# Substitutions in a minibinder against adenylate kinase

The target is adenylate kinase from Actinomycetes: MNVLLIGPPGSGKGTQGERLAHRLGLEHLAAGDLLRAEVEQGTPLGREVGDLMRRGDLVPDDKIIQLVMPRVVAAAAADGYLLDGFPRSVEQAEEARKLAEDSDAAPDAVIYLDVPRDELMRRILARARTEGRADDNEETVRNRLRVFDEATKPLVEHYRERGLLHTIDADRSADEVTDAIVAALPD

The starting binder, our first template, is: SNYVDLSDNEMLLLALEKYDELEKKGVIDEDVQKRELRKMFDDKGVDPDDADKFIENFLHFYSH

Here is the predicted structure of the unmutated complex.
């Protein structure tokens, strides 16, 4: 079983990613964790990414693909994967699809965690207050959510058009959301 | 003139560690993230211009 997980900040994506990977026996792949591993191991790829950032260059899609896709292919051949944080654009999705088809590593499902915007705001701001952070403010959080939605909308539509998208009501308890996701996944 | 010259890998490892800390605390406000990352590099003695440039591209990777 190969699953993509998409969700806005505050949607519980990290919690659901861990829960689903454990419950389904999937390898949890997160782009940030993969980069950390490369850098900690001192690989050429980790050094290339660090050099790009130091020089003020954006990390090109081919480096992001090199980071993610070997692990995606390996996990698909083993126990399957739950991937979060990649792809983040339709362009990345198309490049990944071509590589995944050659290796029988295409996703079986794409899960979108749907939470009302006002509820996301409440969750994010309430968590900040509970942890003693006065730094987060409503305007900045709202802008982050807007940027996420604008960047993610074409990607969600891309997967919907391919018949892979499952929109999950995530305005529920973590257990209810996990159960809903498992119920939506194909066999 | 007396800035510490960290390697690209050292800067990236420090940023990754700090970002993980901020993420665990639920800090999603990018302006707060920038300030905390900048404070961390300042405490390490990194050139402010190098720090600002690195932080911008680092956060671009995680934001998009």
């Amino acid at each position: 079983m190969n699953v993509l997980l998409i969700g806005p900040p505050g949607s519980g994506k990290g919690t659901q990613g861990e829960r689903l990977a454990h419950r389904l026996g999937l390898e949890h792949l997160a782009a940030g964790d993969l980069l950390r591993a490369e850098v900690e191991q001192g690989t050429p790829l980790g050094r290339e990414v660090g050099d790009l950032m130091r020089r003020g260059d954006l990390v090109p899609d081919d480096k992001i693909i090199q980071l993610v896709m070997p692990r995606v292919v390996a996990a698909a051949a083993a126990d399957g994967y739950l991937l979060d944080g990649f792809p983040r654009s339709v362009e990345q999705a198309e490049e990944a699809r071509k590589l995944a088809e050659d290796s029988d590593a295409a996703p079986d499902a794409v899960i979108y965690l749907d939470v009302p915007r006002d509820e996301l705001m409440r969750r994010i701001l309430a968590r900040a207050r509970t942890e003693g952070r006065a730094d987060d403010n409503e305007e900045t959080v709202r802008n982050r959510l807007r940027v996420f939605d604008e960047a993610t909308k074409p990607l969600v539509e891309h997967y919907r058009e391919r018949g892979l998208l499952h929109t999950i009501d995530a305005d529920r308890s973590a257990d209810e959301v996990t159960d809903a996701i498992v119920a939506a996944l194909p066999d | 003139s007396n800035y510490v010259d960290l390697s690209d890998n050292e800067m990236l490892l420090l940023a990754l560690e700090k970002y993980d800390e901020l993420e665990k605390k639920g800090v999603i406000d990018e302006d707060v993230q920038k300030r905390e990352l900048r404070k961390m590099f300042d405490d390490k003695g990194v050139d402010p211009d190098d720090a600002d440039k690195f932080i911008e591209n680092f956060l671009h990777f995680y934001s998009h």

All structures and effects described here come from computation, not from experiment.

## Design 1: I28->L

Binder loop residue I28 rests against target P9, I124 and V141. Consider I28->L, which is predicted to leave binding about the same. Leucine loses V141 but gains a backbone hydrogen bond to target R144, perhaps an even exchange. The template keeps I28.

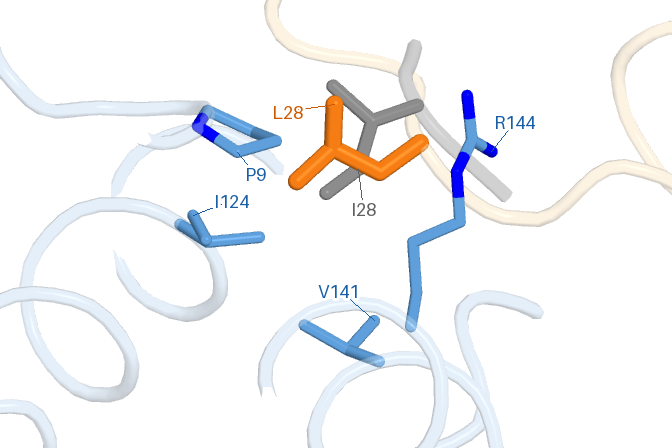
I28->L, with the old side chain gray, the new one orange, and target P9, I124, V141 and R144 blue. Throughout, dashed lines are the polar contacts of just the one model drawn; the text follows the consensus of the predictions, so the two can differ.

## Design 2: K53->Q

On binder helix 3, K53 touches target G56. In the K53->Q variant, predicted recognition of the target roughly equals the template's. Glutamine keeps that contact and hydrogen-bonds to the backbone of target R54, which may only replace a bond to water. K53 stays.

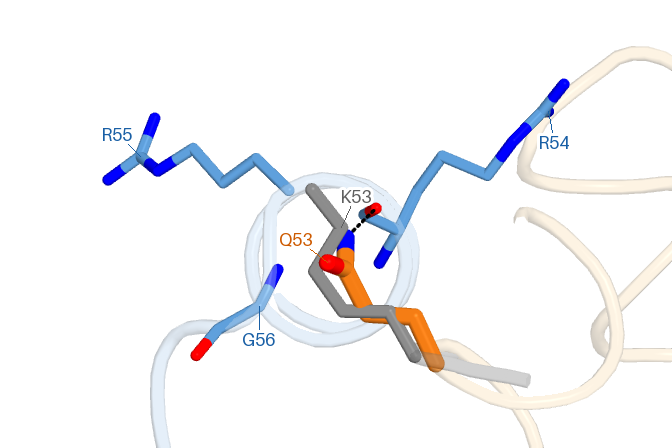
K53->Q beside target R54, R55 and G56.

## Design 3: F58->D

F58, also on binder helix 3, lies against target M53. The modelled grip of the F58->D variant loosens sharply, and no reliable bound arrangement emerges. Burying a carboxylate against nonpolar methionine is probably costly. The template retains F58.

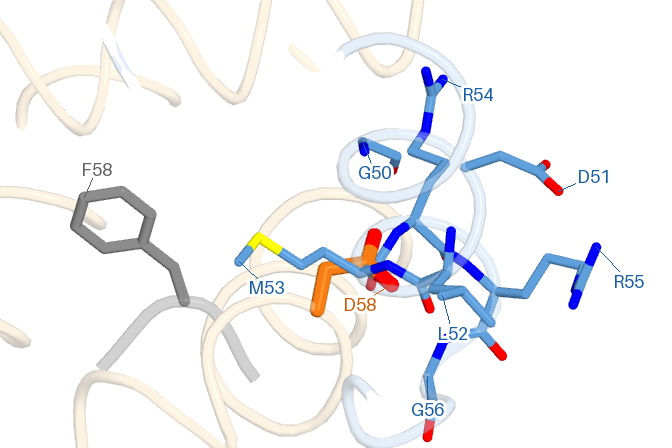
F58->D, laid onto the template's pose, near target M53 and R54.

## Design 4: I28->V

Binder I28 contacts target P9, I124 and V141. Consider the shortening I28->V, which is expected to have little effect on binding. Like leucine, valine trades V141 for a backbone hydrogen bond to target R144, suggesting that several aliphatic shapes fit here. The template is unchanged.

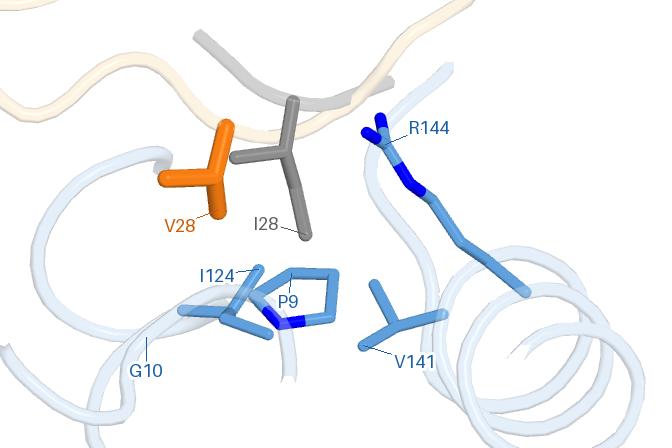
I28->V among target P9, I124, V141 and R144.

## Design 5: D8->S

D8, on binder helix 1, touches target G50, D51 and R54, forming a salt bridge with R54 while sitting near the like charge of D51. In the D8->S variant, predicted recognition improves.

Serine gives up the salt bridge and hydrogen-bonds to D51, while binder Y62 gains contact with target L35. Turning a repulsion into a hydrogen bond probably outweighs the lost ion pair. This design becomes the template.

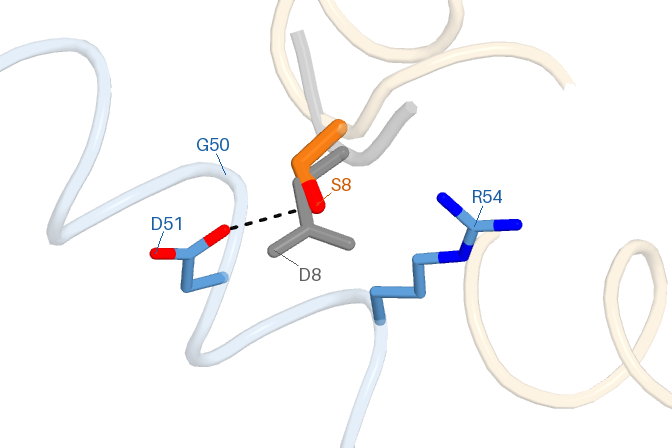
D8->S beside target G50, D51 and R54.

## Design 6: D5->E and L16->K

Binder loop residue D5 forms a salt bridge with target R54, and L16 on helix 1 meets target R36 through packing and a backbone hydrogen bond. With D5->E and L16->K, the computed grip loosens.

Glutamate finds no lasting partner. Lysine pairs with target D33 but brings positive charge close to R36. Either the lost bridge or the repulsion could be responsible, and neither substitution is kept.

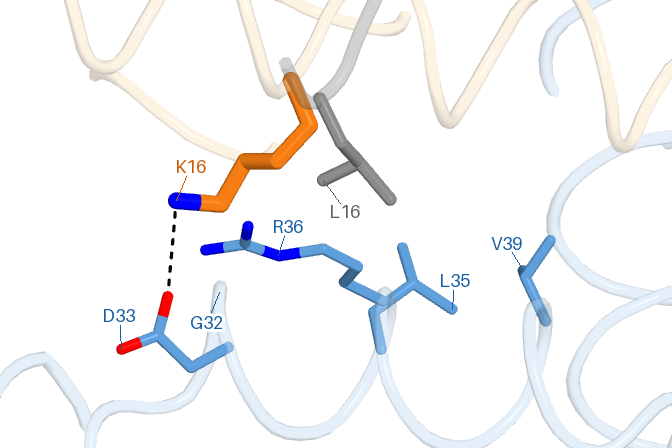
L16->K near target G32, D33 and R36.

## Design 7: F54->Y and F61->L

On binder helix 3, F54 touches target M53 and R54, while F61 nestles among target L35, M53, V59 and I64. Consider F54->Y with F61->L, a pair predicted to worsen binding greatly.

The binder can no longer be placed with confidence. Leucine may underfill the hydrophobic pocket, or tyrosine's hydroxyl may fit poorly, but the effects cannot be separated. Both are discarded.

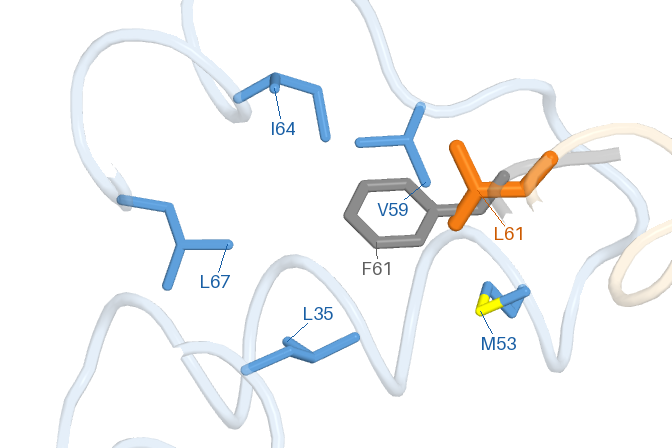
F61->L among target L35, M53, V59, I64 and L67.

## Design 8: L12->W and L16->V

On binder helix 1, L12 touches target V39 and L16 touches target R36. In the variant with L12->W and L16->V, predicted recognition is far poorer than the template's, and the binding geometry is uncertain. Tryptophan may crowd the interface, while beta-branched valine may weaken the helix. Both leucines stay.

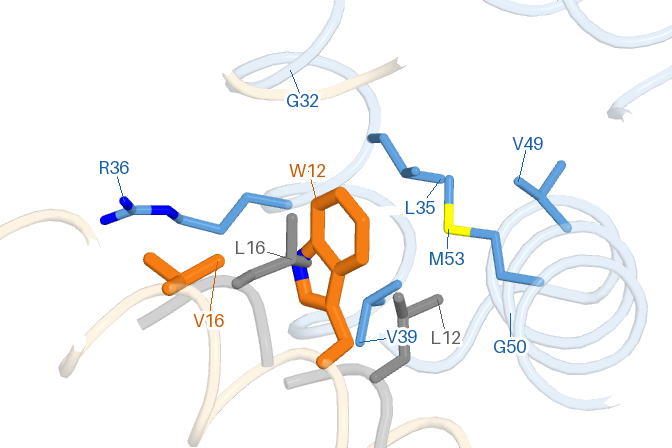
L12->W and L16->V near target L35, R36, V39 and M53.

## Design 9: S63->N

S63, in the binder's terminal loop, only grazes target R144. The modelled grip of the S63->N variant tightens. Asparagine lies against R144 and hydrogen-bonds to it, probably thanks to its longer reach. Binder D20 also shows a salt bridge with target R36. N63 joins the template.

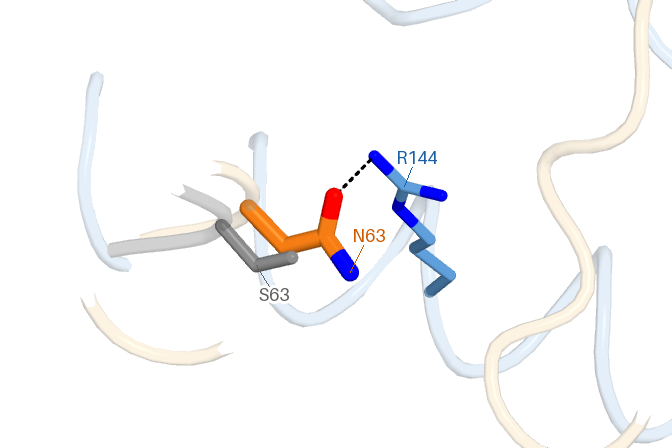
S63->N beside target R144.

## Design 10: F54->W

Binder F54 sits against target M53 and R54. Consider F54->W, which is expected to weaken binding severely. Tryptophan keeps both neighbors, but binder M11 loses target R54, and binder I28 and N63 lose their hydrogen bonds to target R144. The larger ring may shift the whole binder, so that a local change has distant costs. It is not adopted.

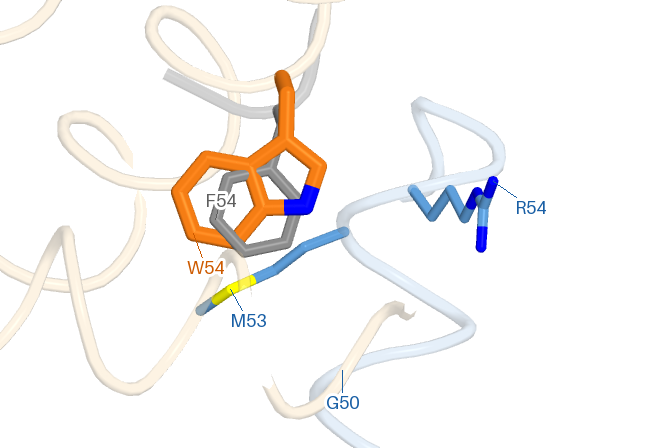
F54->W beside target G50, M53 and R54.

## Design 11: E17->D and Y62->F

E17 on binder helix 1 scarcely reaches target R36. Y62 on helix 3 touches target G32 and L35 and hydrogen-bonds to the G32 backbone. With E17->D and Y62->F, predicted recognition improves.

Aspartate forms a salt bridge with R36, and phenylalanine keeps the packing without the hydrogen bond, although binder L13 loses target E40. The bridge is a plausible cause, but neither substitution is tested alone. Both enter the template.

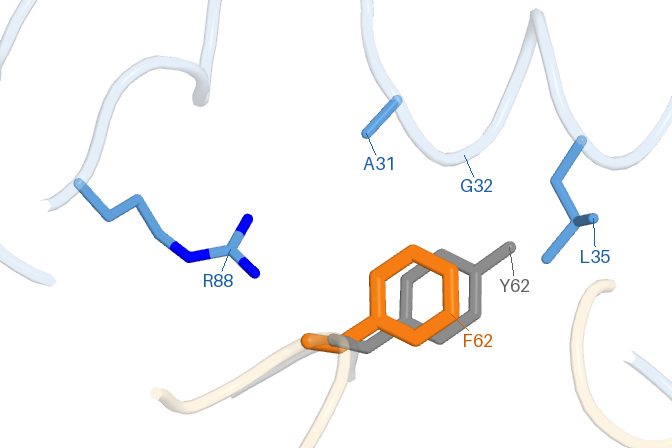
Y62->F near target A31, G32, L35 and R88.

## Design 12: S7->V, K25->R and F54->Y

Binder loop residue S7 brushes target R54, K25 on helix 1 contacts target R127 and E131, and F54 meets target M53 and R54. With S7->V, K25->R and F54->Y, the computed grip loosens.

Valine and tyrosine keep the old contacts. Arginine forms a salt bridge with E131 but approaches positively charged target R133. That repulsion may matter, as may the tyrosine, which also appears in design 7. None is carried forward.

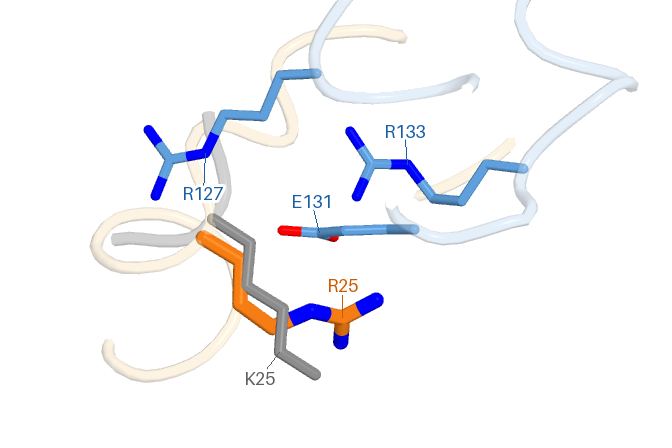
K25->R among target R127, E131 and R133.

## Design 13: F54->M, N57->S and N63->D

Binder F54 touches target M53 and R54, nearby N57 hydrogen-bonds to the backbone of target G56 and L58, and N63 bonds to target R144. Consider F54->M, N57->S and N63->D, which together are predicted to improve binding.

Methionine keeps the packing and adds a hydrogen bond between its backbone and that of target M53. Serine bonds to the backbone of target D57, and aspartate forms a salt bridge with R144. Slimmer side chains may let helix 3 settle while the charge secures its end, though individual contributions are unknown. The template takes all three.

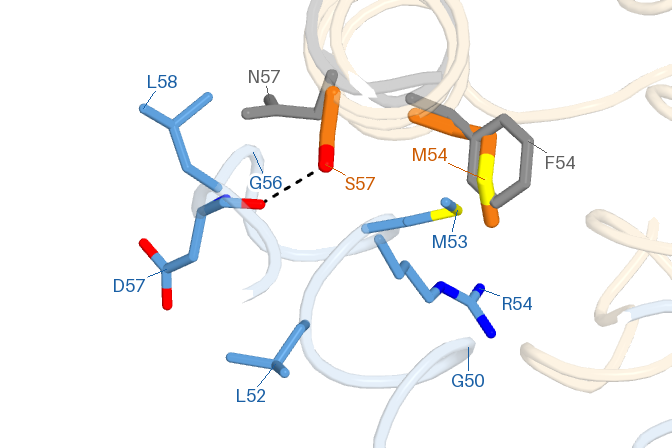
N57->S and F54->M near target M53, R54, G56 and D57.

## Design 14: H64->Y

The binder's terminal H64 makes only glancing contact with target R88 and F148. In the H64->Y variant, predicted recognition is about equal to the template's. Tyrosine rests against both and against target T152, so the contacts do not explain the lack of gain. H64 stays.

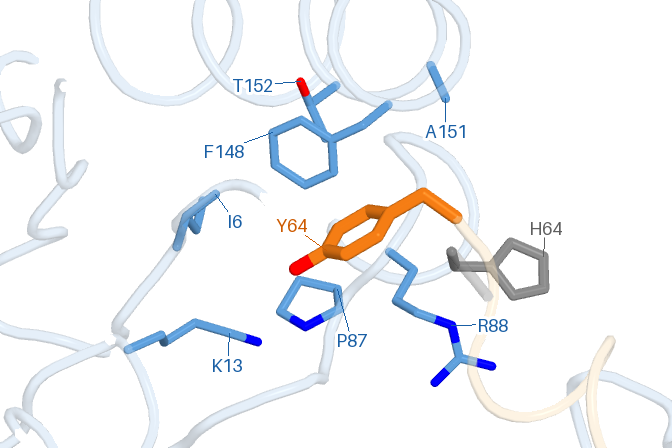
H64->Y near target R88, F148 and T152.

## Design 15: L13->S

L13, on binder helix 1, lies against target V39 and E40. The modelled grip of the L13->S variant neither tightens nor loosens appreciably. Serine hardly reaches V39, but binder N9 bonds to that residue's backbone and binder L12 gains target V49 and G50, possibly compensating. The template keeps L13.

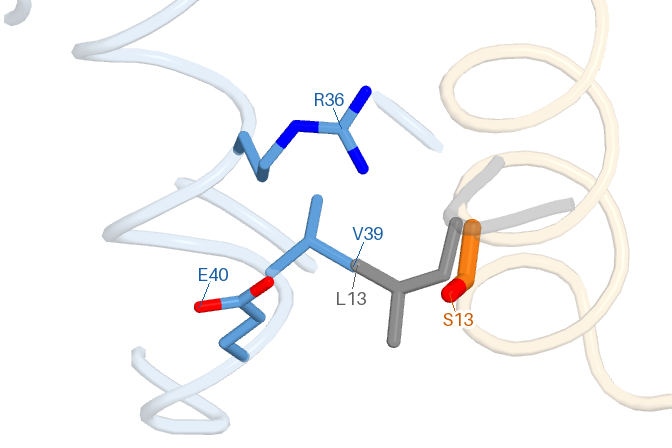
L13->S near target R36, V39 and E40.

## Design 16: M11->L, L16->Q and K25->W

Along binder helix 1, M11, L16 and K25 touch target R54, R36 and E131, respectively. Consider M11->L, L16->Q and K25->W, which together are expected to worsen binding.

Each keeps its neighbor, but position 16 exchanges its backbone hydrogen bond to R36 for a bond to target G32, and binder I28 loses its bond to target R144. A polar residue may suit position 16 poorly, though the cause is not isolated. The template stands.

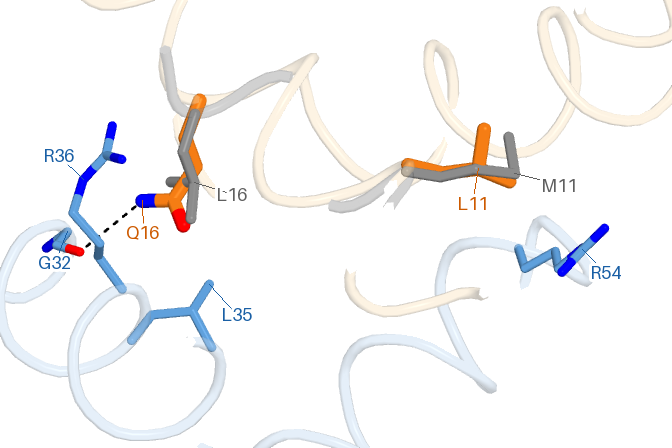
L16->Q and M11->L near target G32, R36 and R54.

## Design 17: L16->F, D20->E and F58->A

Binder L16 touches target R36, binder D20 has no stable partner, and binder F58 meets target M53. With L16->F, D20->E and F58->A, predicted recognition roughly matches the template's.

The new phenylalanine spans target G32, L35 and R36, and glutamate forms a salt bridge with R36, while alanine nearly loses M53. Gains on helix 1 may offset losses on helix 3. None is kept.

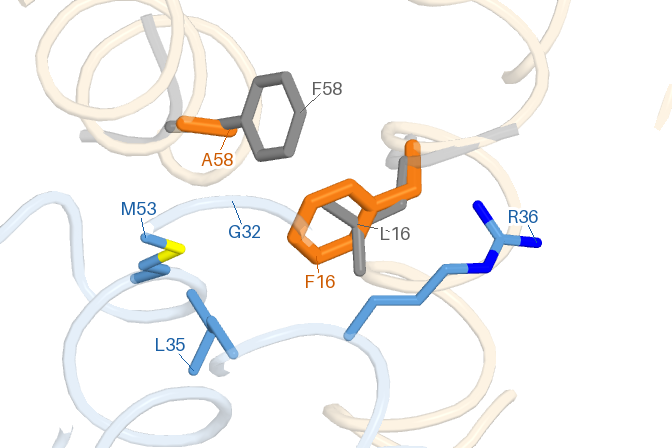
L16->F and F58->A near target G32, L35, R36 and M53.

## What the predictions favor

Design 13 is the best overall and is predicted to bind far better than the start. It carries D8->S, E17->D, F54->M, N57->S, Y62->F and S63->D.

Its sequence is: SNYVDLSSNEMLLLALDKYDELEKKGVIDEDVQKRELRKMFDDKGVDPDDADKMIESFLHFFDH

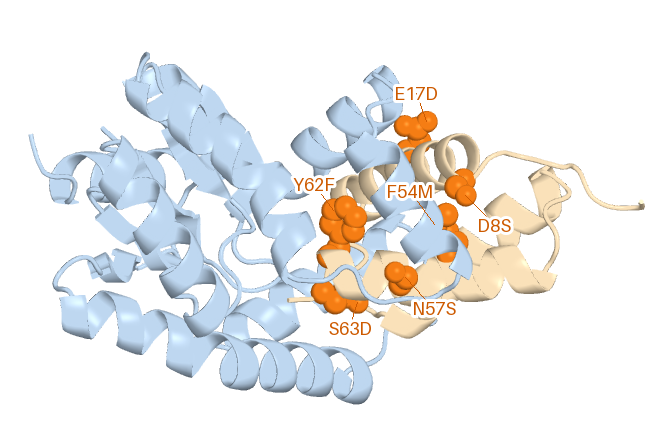
The final complex, with the target pale blue, the binder pale orange and side chains that differ from the start as orange spheres.

The predictions favor a hydrophobic center, with binder L12, M54, F58 and F61 gathered around target M53, and F61 also reaching target L35, V59 and I64. Binder L16 and F62 extend this surface over target R36 and G32, and an aliphatic residue at binder position 28 covers target P9 and I124. Around that center, they favor complementary polar groups: serine at binder position 8 for target D51, serine at 57 for the target's loop backbone, and aspartates at 17, 50 and 63 for target R36, R54 and R144. Binder positions 13, 53 and 64 each tolerate the one alternative tried.

They disfavor tryptophan at binder position 54 and aspartate at 58. Combined substitutions argue less firmly against tyrosine at 54, great bulk at 12, a smaller residue at 61, polar or beta-branched residues at 16, and positive charges placed beside the target's arginines.